The target was the phycobilisome degradation protein NblA from Oscillatoriales: MEIQGDRLSTEQLVERILLSGEVSRIDREQLKLALLNDSITEKELVLIEQVLDRVRKGLLNIVDKNSI

The starting antibody Fv, numbered sequentially along each chain, was: VH: EVKLEESGGGLVQPGGSMKLSCVASGFFFSLSPINWVRQSPEKGLEWVAEIRNGVYSTVTYYAESVKGRFTISSDKSKRSVYLQMNNLRAEDTGIYFCSLDYLGDDYWGQGTLVTVSS VL: QAVVTQESALTTSPGETVTLTCRSSTGPVIALRLLNWVQEKPDHLFTGLIGGTSNREPGVPARFSGSLIGDKAALTITGAQTDDEAIYFCALAVGNELVFGGGTKLTVL

Predicted starting complex, target first:
């Protein structure tokens, strides 16, 4: 799956979050939009679930980088 | 807009049972944790139970004070979370809220009052 | 048996800066623990303020900020307003459970 302009696919977004250990406000809004997409795949849902599980366990930092 | 609405509270005698409901809208119903939290003058805010509907499995957690007596469940088709409360005690009296952790943003319902009294 | 401790009450004045703290009996609060700040107004109206250490939730005024100060989580109100008079709770994840603090009653005179 290719990157379109400056927007990451769900797979690329989750990979970046897991590698960086941080979930920004833009990241969270993009994940929310992906969840509401009628065409979301089971693979995408599993990837998003991994992010939520790590947040629940305190293994990711929720940050407010883009609210400024 | 995320909305949560609790119902099912009321007056019940010790040893009785009651089922609370939380109807939720405005977000993707699965994956995110949905919690029951209660408030009383004696104990303040007290977490009661959590449900998370994963892609392949549902995970639930309970406070020690309610294990074995309370059961949290959900019905995706009705966009609802339930709290079945059995063997109720006076100490279970309080206002019961459902709350959602939606990717780090917290949403709360208006609460439903449960009174356990002779 | 984790205990989450907050100041029981604080008093401030409009325009002043006030900081509320949240401490865990099990050890230092750090950025990787689940930490939420919520506001309660009459009649049992709960509004999320800060998710994690510092994430200001949607619609929350910029005067609210979250941080870590030493071994505690902190909620700072910069330029308090009379409408900020409320009870403020923090919550921590401890194992598989959530534990709320006792709440801080903030009075703005």
């Amino acid at each position: 799956m290719e990157i379109q302009g400056d927007r990451l696919s769900t797979e690329q977004l989750v990979e970046r979050i897991l590698l960086s250990g941080e979930v920004s406000r833009i990241d969270r809004e993009q994940l929310k939009l992906a969840l509401l997409n009628d065409s979301i795949t089971e693979k995408e849902l599993v990837l998003i679930e991994q992010v939520l599980d790590r947040v629940r366990k305190g293994l990711l930092n929720i940050v407010d980088k883009n609210s400024i | 807009e995320v909305k949560l609405e609790e119902s099912g509270g009321g007056l019940v005698q010790p040893g009785g049972s009651m089922k609370l409901s939380c109807v939720a809208s405005g977000f993707f119903f699965s994956l995110s944790p949905i919690n029951w939290v209660r408030q009383s003058p004696e104990k303040g805010l007290e977490w009661v139970a959590e449900i998370r509907n994963g892609v392949y499995s549902t995970v639930t957690y309970y406070a020690e004070s309610v294990k074995g007596r309370f059961t949290i469940s959900s019905d995706k088709s009705k966009r609802s979370v339930y709290l079945q409360m059995n063997n109720l005690r006076a100490e279970d009296t309080g206002i019961y809220f459902c709350s959602l952790d939606y990717l780090g943003d917290d949403y709360w319902g208006q609460g439903t009052l449960v009174t356990v009294s002779s | 048996q984790a205990v989450v401790t907050q100041e029981s009450a604080l008093t401030t004045s409009p325009g002043e800066t006030v900081t509320l703290t949240c401490r865990s009996s099990t050890g230092p609060v750090i950025a990787l623990r689940l930490l939420n700040w919520v506001q309660e107004k009459p009649d049992h109206l709960f509004t999320g303020l800060i998710g994690g250490t510092s994430n200001r939730e949607p619609g929350v005024p910029a005067r609210f900020s979250g941080s870590l100060i030493g071994d505690k989580a902190a909620l700072t109100i910069t330029g308090a307003q009379t409408d900020d008079e409320a009870i403020y709770f923090c919550a921590l994840a401890v194992g598989n459970e959530l534990v709320f603090g006792g709440g801080t009653k903030l009075t703005v005179l």

All structures and changes in binding described here were computed, not measured.

The first variant, VL L32->F + VL N55->L, was predicted to underperform the starting design. In CDR-L1, the phenylalanine settled against target L59, L60 and N61, which the leucine had only grazed. In CDR-L2, however, VL L55 offered only packing where the asparagine had hydrogen-bonded to target R25 and R28. Losing those bonds may have outweighed the new contact, though the mutations were not tested separately. The starting sequence remained the working design.

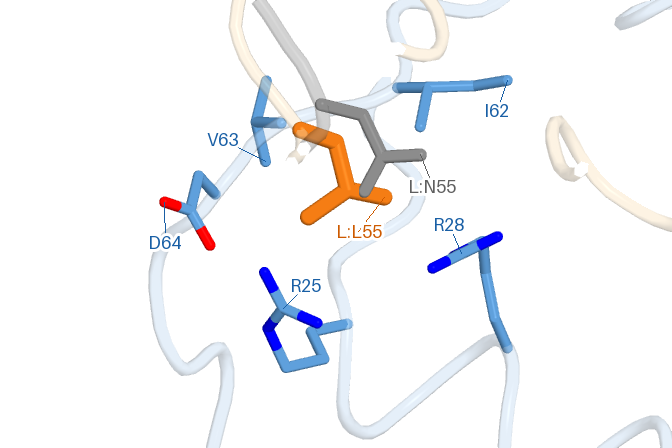
VL N55->L is shown near target R25, R28, I62 and D64, with the old side chain gray, the new one orange and the target residues blue. The close-ups each come from a single predicted structure, whose polar contacts are dashed; the text goes by what most predictions agree on, which may be fewer bonds.

VH L31->I + VH L103->F amounted to a neutral change in predicted binding and was not kept. The CDR-H1 isoleucine reached target I48 and L52 as well as E49. In CDR-H3, the phenylalanine kept the leucine's packing against target R28, L31, K32 and L52 and added L35 and I48, but the backbone hydrogen bond to R28 disappeared. So did the one from VL R56 to target R25, and gains and losses may have cancelled.

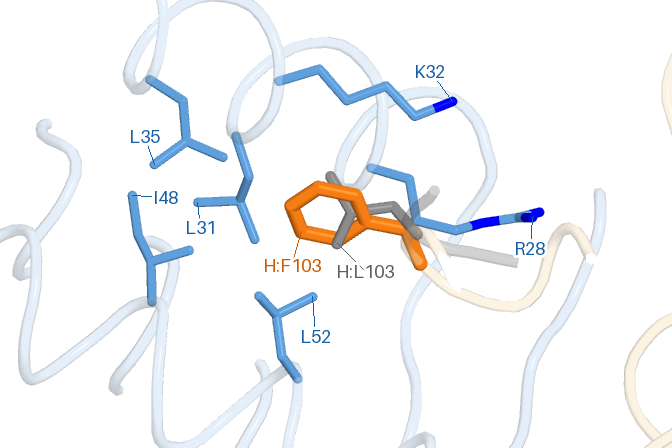
VH L103->F is shown among target R28, L31, K32, L35, I48 and L52.

VH L31->Y + VH Y56->R pushed predicted binding sharply downward. VH Y31 lay against target L45 instead of E49, while the CDR-H2 arginine traded the old ring's packing on target E42 and V46 for a salt bridge to E42. An exposed charge pair often repays little of a lost aromatic surface, but either mutation could have been responsible.

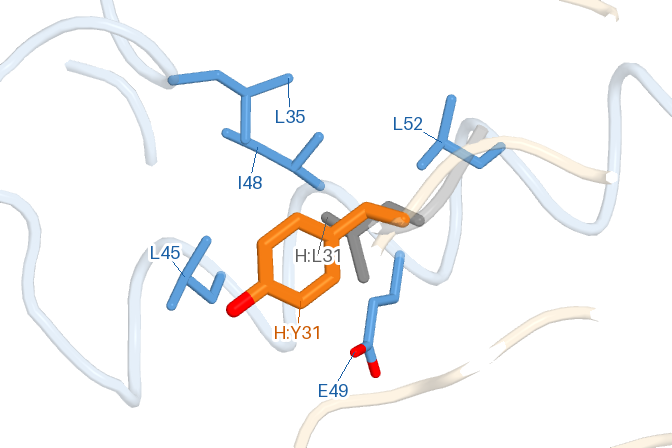
VH L31->Y is shown beside target L45, I48, E49 and L52.

After VH V55->H + VL R56->H, the modelled interface was much less stable. The CDR-H2 valine had rested on target E42, L45 and V46; histidine gained a hydrogen bond to E42 but left L45. VL H56 lost the arginine's salt bridge to target D64, as might be expected of a mostly uncharged side chain. Both losses were plausible causes.

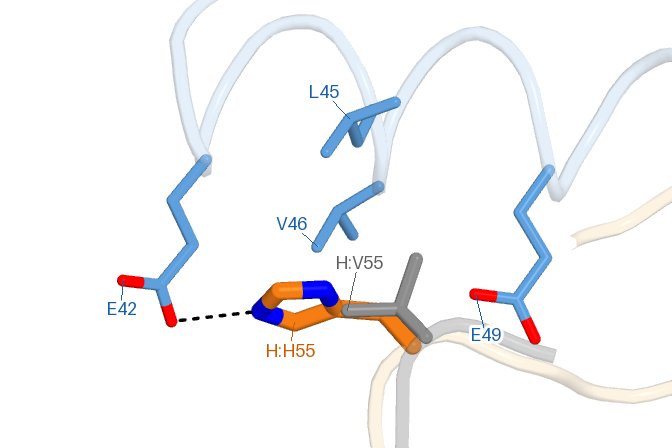
VH V55->H is shown with target E42, L45, V46 and E49.

The predicted affinity of the VH F27->L variant sank below that of the working design. This CDR-H1 phenylalanine had only brushed target L36, and the leucine made no lasting contact. Such a small difference at the interface did not explain the result; the ring may have supported the loop's shape.

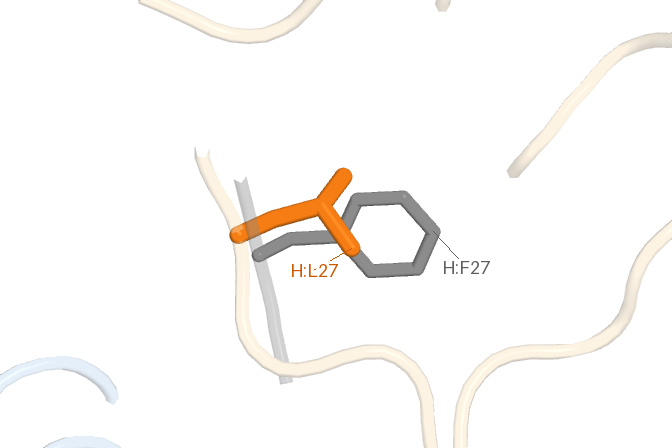
VH F27->L is shown with no target residue near enough to draw.

VH F28->Y + VL A93->L outperformed the working design in the predictions, and both mutations were carried forward. The CDR-H1 tyrosine preserved the ring's packing on target L35 and L45. In CDR-L3, leucine reached target R56, whereas alanine had made no steady contact. Arginine has a long hydrocarbon stem that can suit such a neighbor. The gain came despite VH E50 losing its packing on target R56 and VH R52 its salt bridge to target D53, and could not be assigned to either mutation alone.

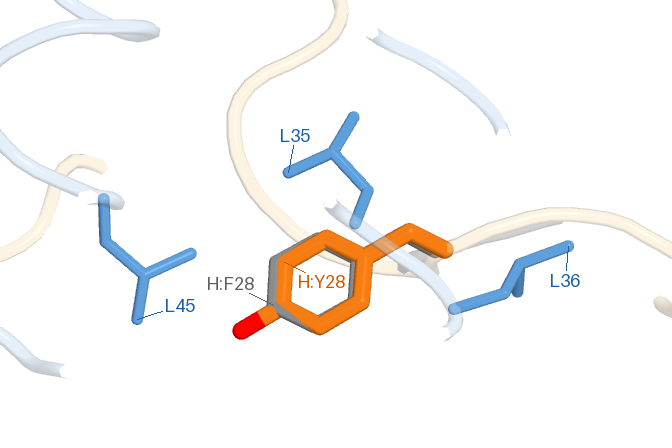
VH F28->Y is shown next to target L35, L36 and L45.

VH V55->W was a large downgrade to predicted binding. Tryptophan retained the valine's contacts and added a hydrogen bond to target E42, while neighboring VH Y56 lost its packing on that residue. The contacts alone did not account for so large a drop. Since this mutation came alone, it suggested that a bulky ring fitted poorly here, however much of the target it touched.

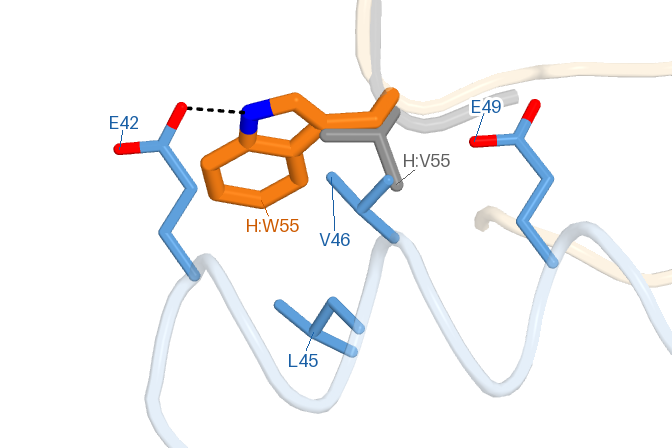
VH V55->W is shown against target E42, L45, V46 and E49.

VH L31->W + VH G104->M drove computed binding far downward. Tryptophan added target L52 to the existing E49 contact, and the CDR-H3 methionine lay against target R28, V55 and I62, where glycine had scarcely reached I62. These added contacts left the decline unexplained, although accommodating the larger side chains may have strained the loops.

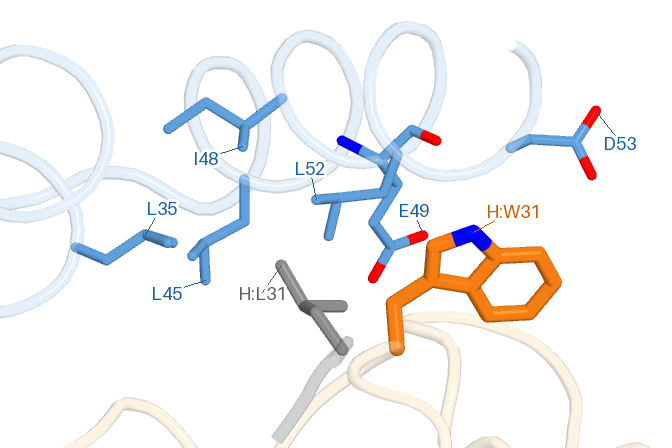
VH L31->W is shown near target I48, E49, L52 and D53.

The interface after VH Y102->R + VH L103->F was predicted to be far less stable. The phenylalanine added packing on target L35 and a backbone hydrogen bond to R28. The arginine still lay against target K32, as the tyrosine had, but now placed a positive charge beside a lysine, a plausible source of the penalty.

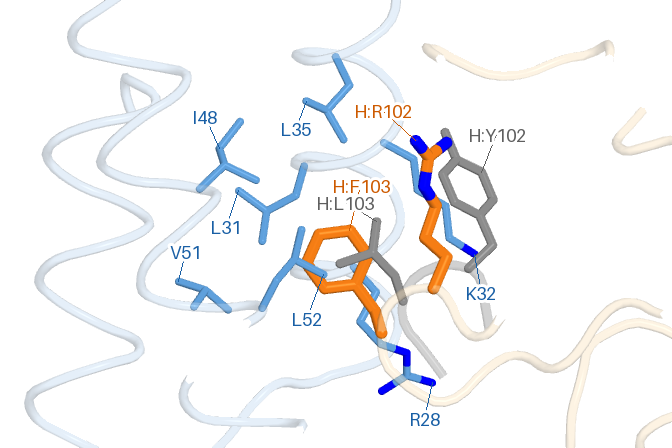
VH Y102->R + VH L103->F is shown with target R28, L31, K32, L35 and L52.

The VL L93->V variant's expected affinity stayed about level with the working design, so leucine was retained. The shorter valine hardly reached target R56, but VH E50 regained its packing there and VH R52 its salt bridge to target D53. The two arrangements seemed to be roughly equivalent ways of engaging this charged patch.

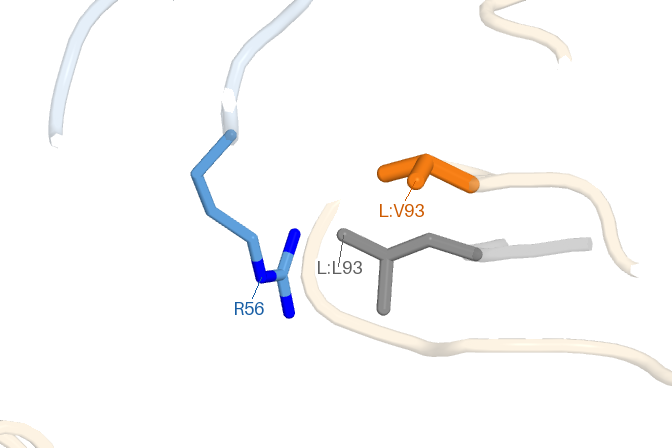
VL L93->V is shown beside target R56.

VH V55->Y + VH D105->Q fell far short of the working design in predicted binding. Tyrosine made the same contacts as valine, while the CDR-H3 glutamine gave up the aspartate's salt bridges to target R28 and K32. Removing the charge also ended a close approach to the like-charged target E29, evidently without rescuing the variant. Both the lost bridges and another ring at VH 55 could have contributed.

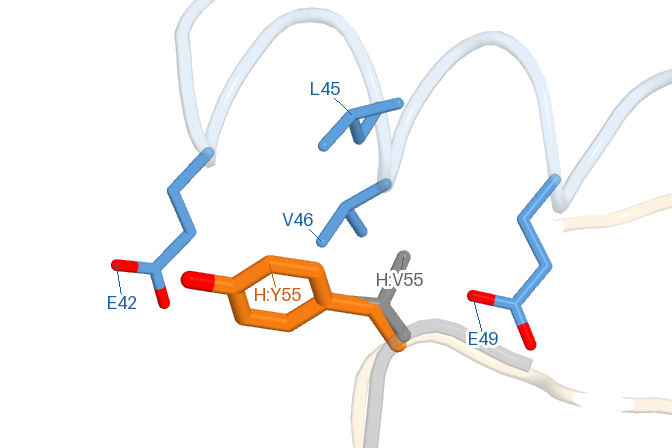
VH V55->Y is shown among target E42, L45, V46 and E49.

VH Y28->L + VL A31->Q came out as a major downgrade to modelled binding. Leucine held on to target L35 but no longer spanned across to L45. In CDR-L1, glutamine only skimmed target N61, just as alanine had. The missing aromatic reach at VH 28 was therefore the more visible explanation, though it was not isolated.

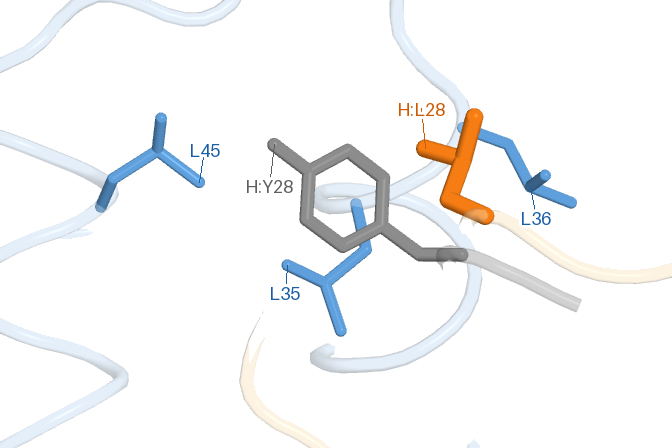
VH Y28->L is shown near target L35, L36 and L45.

VH Y28->L + VH V55->Y sent predicted binding steeply down. No reliable bound arrangement emerged, so the new contacts could not be read. Both original residues had touched target L45, and changing them together may have unsettled that side of the interface.

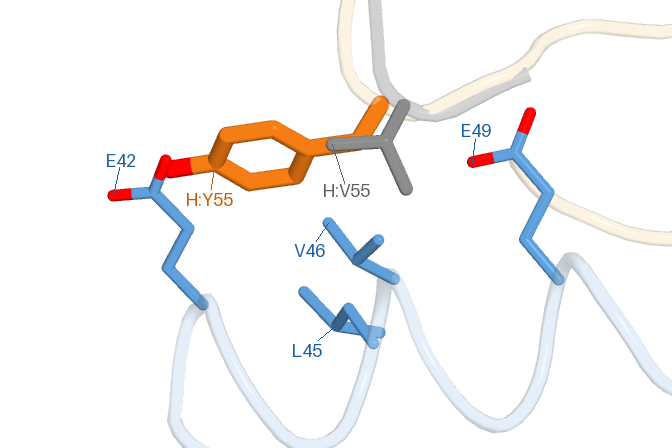
VH V55->Y is shown with target E42, L45, V46 and E49.

With VH L103->D, the computed interface was much less stable, and the antibody could not be placed with confidence. The leucine had sat among target L31 and L52 and the long side chains of R28 and K32. Despite those positive neighbors, a short carboxylate was probably a poor substitute, because it offers little hydrophobic surface and is costly to remove from water.

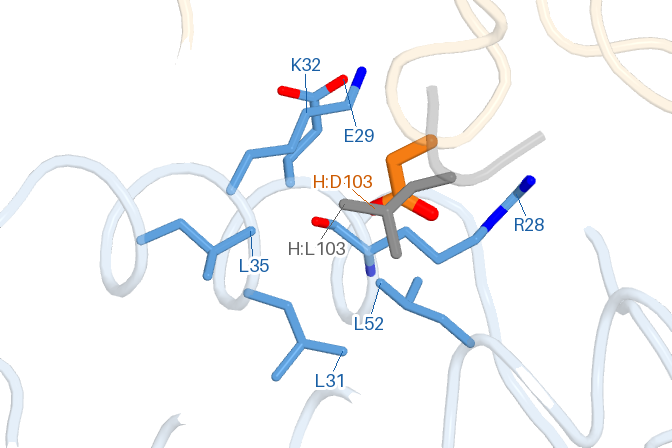
VH L103->D is shown amid target R28, E29, L31, K32 and L52.

The predicted affinity of the VH L103->F variant rose above that of the working design, which it replaced. The ring kept the leucine's partners and extended to target L35 and I48, with a backbone hydrogen bond to R28. Fuller occupation of this hydrophobic site plausibly outweighed the loss of the VH D105 salt bridge to target K32.

This result also clarified the earlier pairs. VH Y102->R had accompanied the same phenylalanine on the same background, which implicated the arginine in that decline. The neutral pairing with VH L31->I was harder to interpret, because the background had differed too.

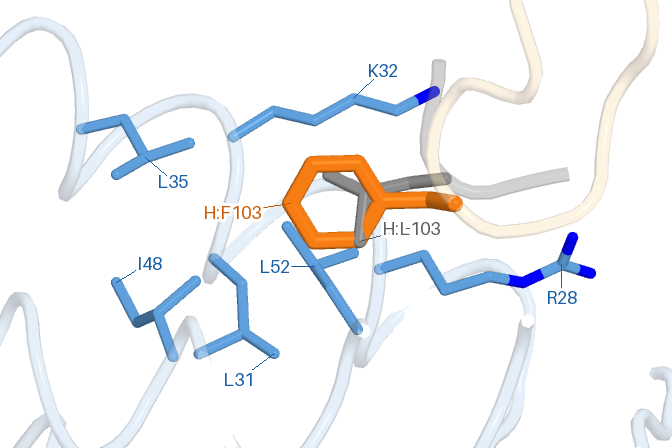
VH L103->F is shown surrounded by target R28, L31, K32, L35, I48 and L52.

VH G104->V + VL L34->G was predicted to outperform the working design, and both mutations were kept. Valine packed against target R28 and I62, where glycine had made only glancing contact with target V55 and I62. Neither residue at VL 34, in CDR-L1, steadily touched the target, so removing the leucine may have acted indirectly, perhaps by making room for CDR-H3. Meanwhile, VH D105 switched its salt bridge from target R28 to K32, and VH R52 lost its bridge to target D53. Each mutation's share of the gain remained unknown.

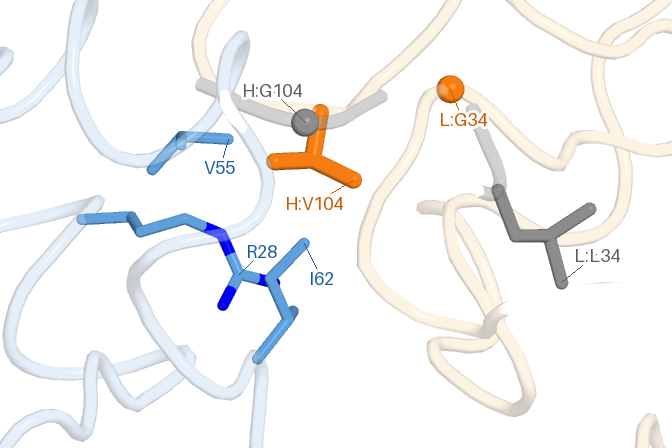
VH G104->V + VL L34->G is shown with target R28, V55 and I62.

VH V55->L + VH F103->H represented a severe downgrade to predicted binding and gave no trustworthy bound structure. Histidine put a smaller, polar ring where phenylalanine had met the target's hydrophobic residues, while leucine lengthened a side chain that had rested on target L45 and V46. Either change could have spoiled the fit.

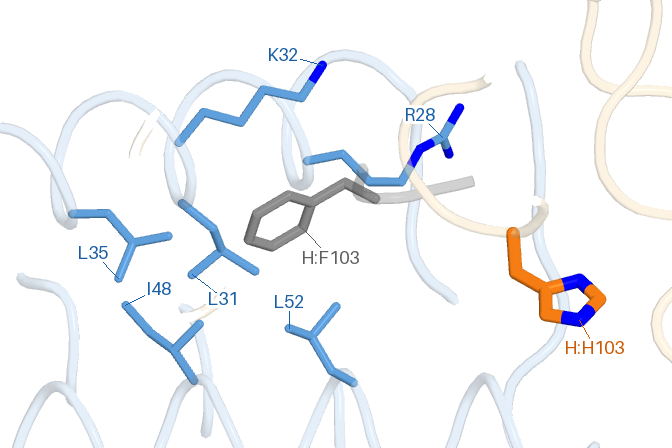
VH F103->H, laid onto the earlier design's pose, is shown with target R28, L31, K32, L35, I48 and L52.

The best design overall carried VH F28->Y + VH L103->F + VH G104->V + VL L34->G + VL A93->L. It had a confidently modelled interface and was predicted to bind far better than the start. Its sequence was: VH: EVKLEESGGGLVQPGGSMKLSCVASGFYFSLSPINWVRQSPEKGLEWVAEIRNGVYSTVTYYAESVKGRFTISSDKSKRSVYLQMNNLRAEDTGIYFCSLDYFVDDYWGQGTLVTVSS VL: QAVVTQESALTTSPGETVTLTCRSSTGPVIALRGLNWVQEKPDHLFTGLIGGTSNREPGVPARFSGSLIGDKAALTITGAQTDDEAIYFCALLVGNELVFGGGTKLTVL

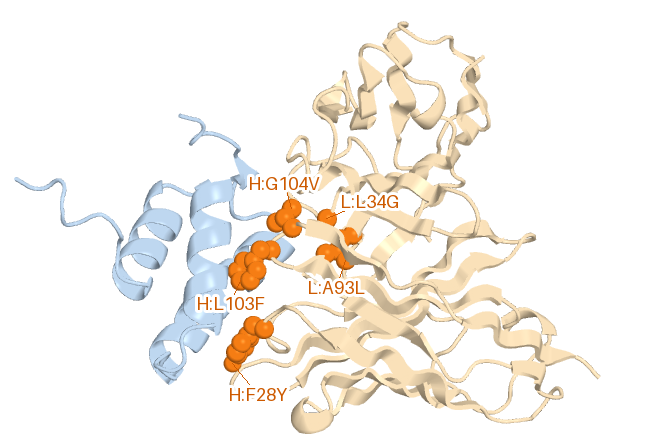
The whole final complex is shown with the target pale blue, the binder pale orange and the side chains that differ from the start as orange spheres.

Against this target, the predictions favored a hydrophobic center with polar partners around it. At the center, phenylalanine at VH 103 reached target L31, L35, I48 and L52, and an aromatic ring at VH 28 spanned target L35 and L45. Compact valine suited VH 55, against target L45 and V46. Valine at VH 104 was favored together with glycine at VL 34, and either leucine or valine served at VL 93 near target R56. Around these, the best design retained tyrosines at VH 56 and VH 102, the salt bridges from VH E50 to target R56 and from VH D105 to target R25 and K32, and the hydrogen bonds from VL N55 to target R25 and R28.

The predictions argued most directly against aspartate at VH 103, tryptophan at VH 55, arginine at VH 102 and leucine in place of VH F27. With less certainty, since the mutations came in pairs, they also disfavored other enlargements of VH 55, large aromatics at VH 31, leucine at VH 28, histidine at VH 103, and giving up the polar contacts of VH D105, VL N55 or VL R56.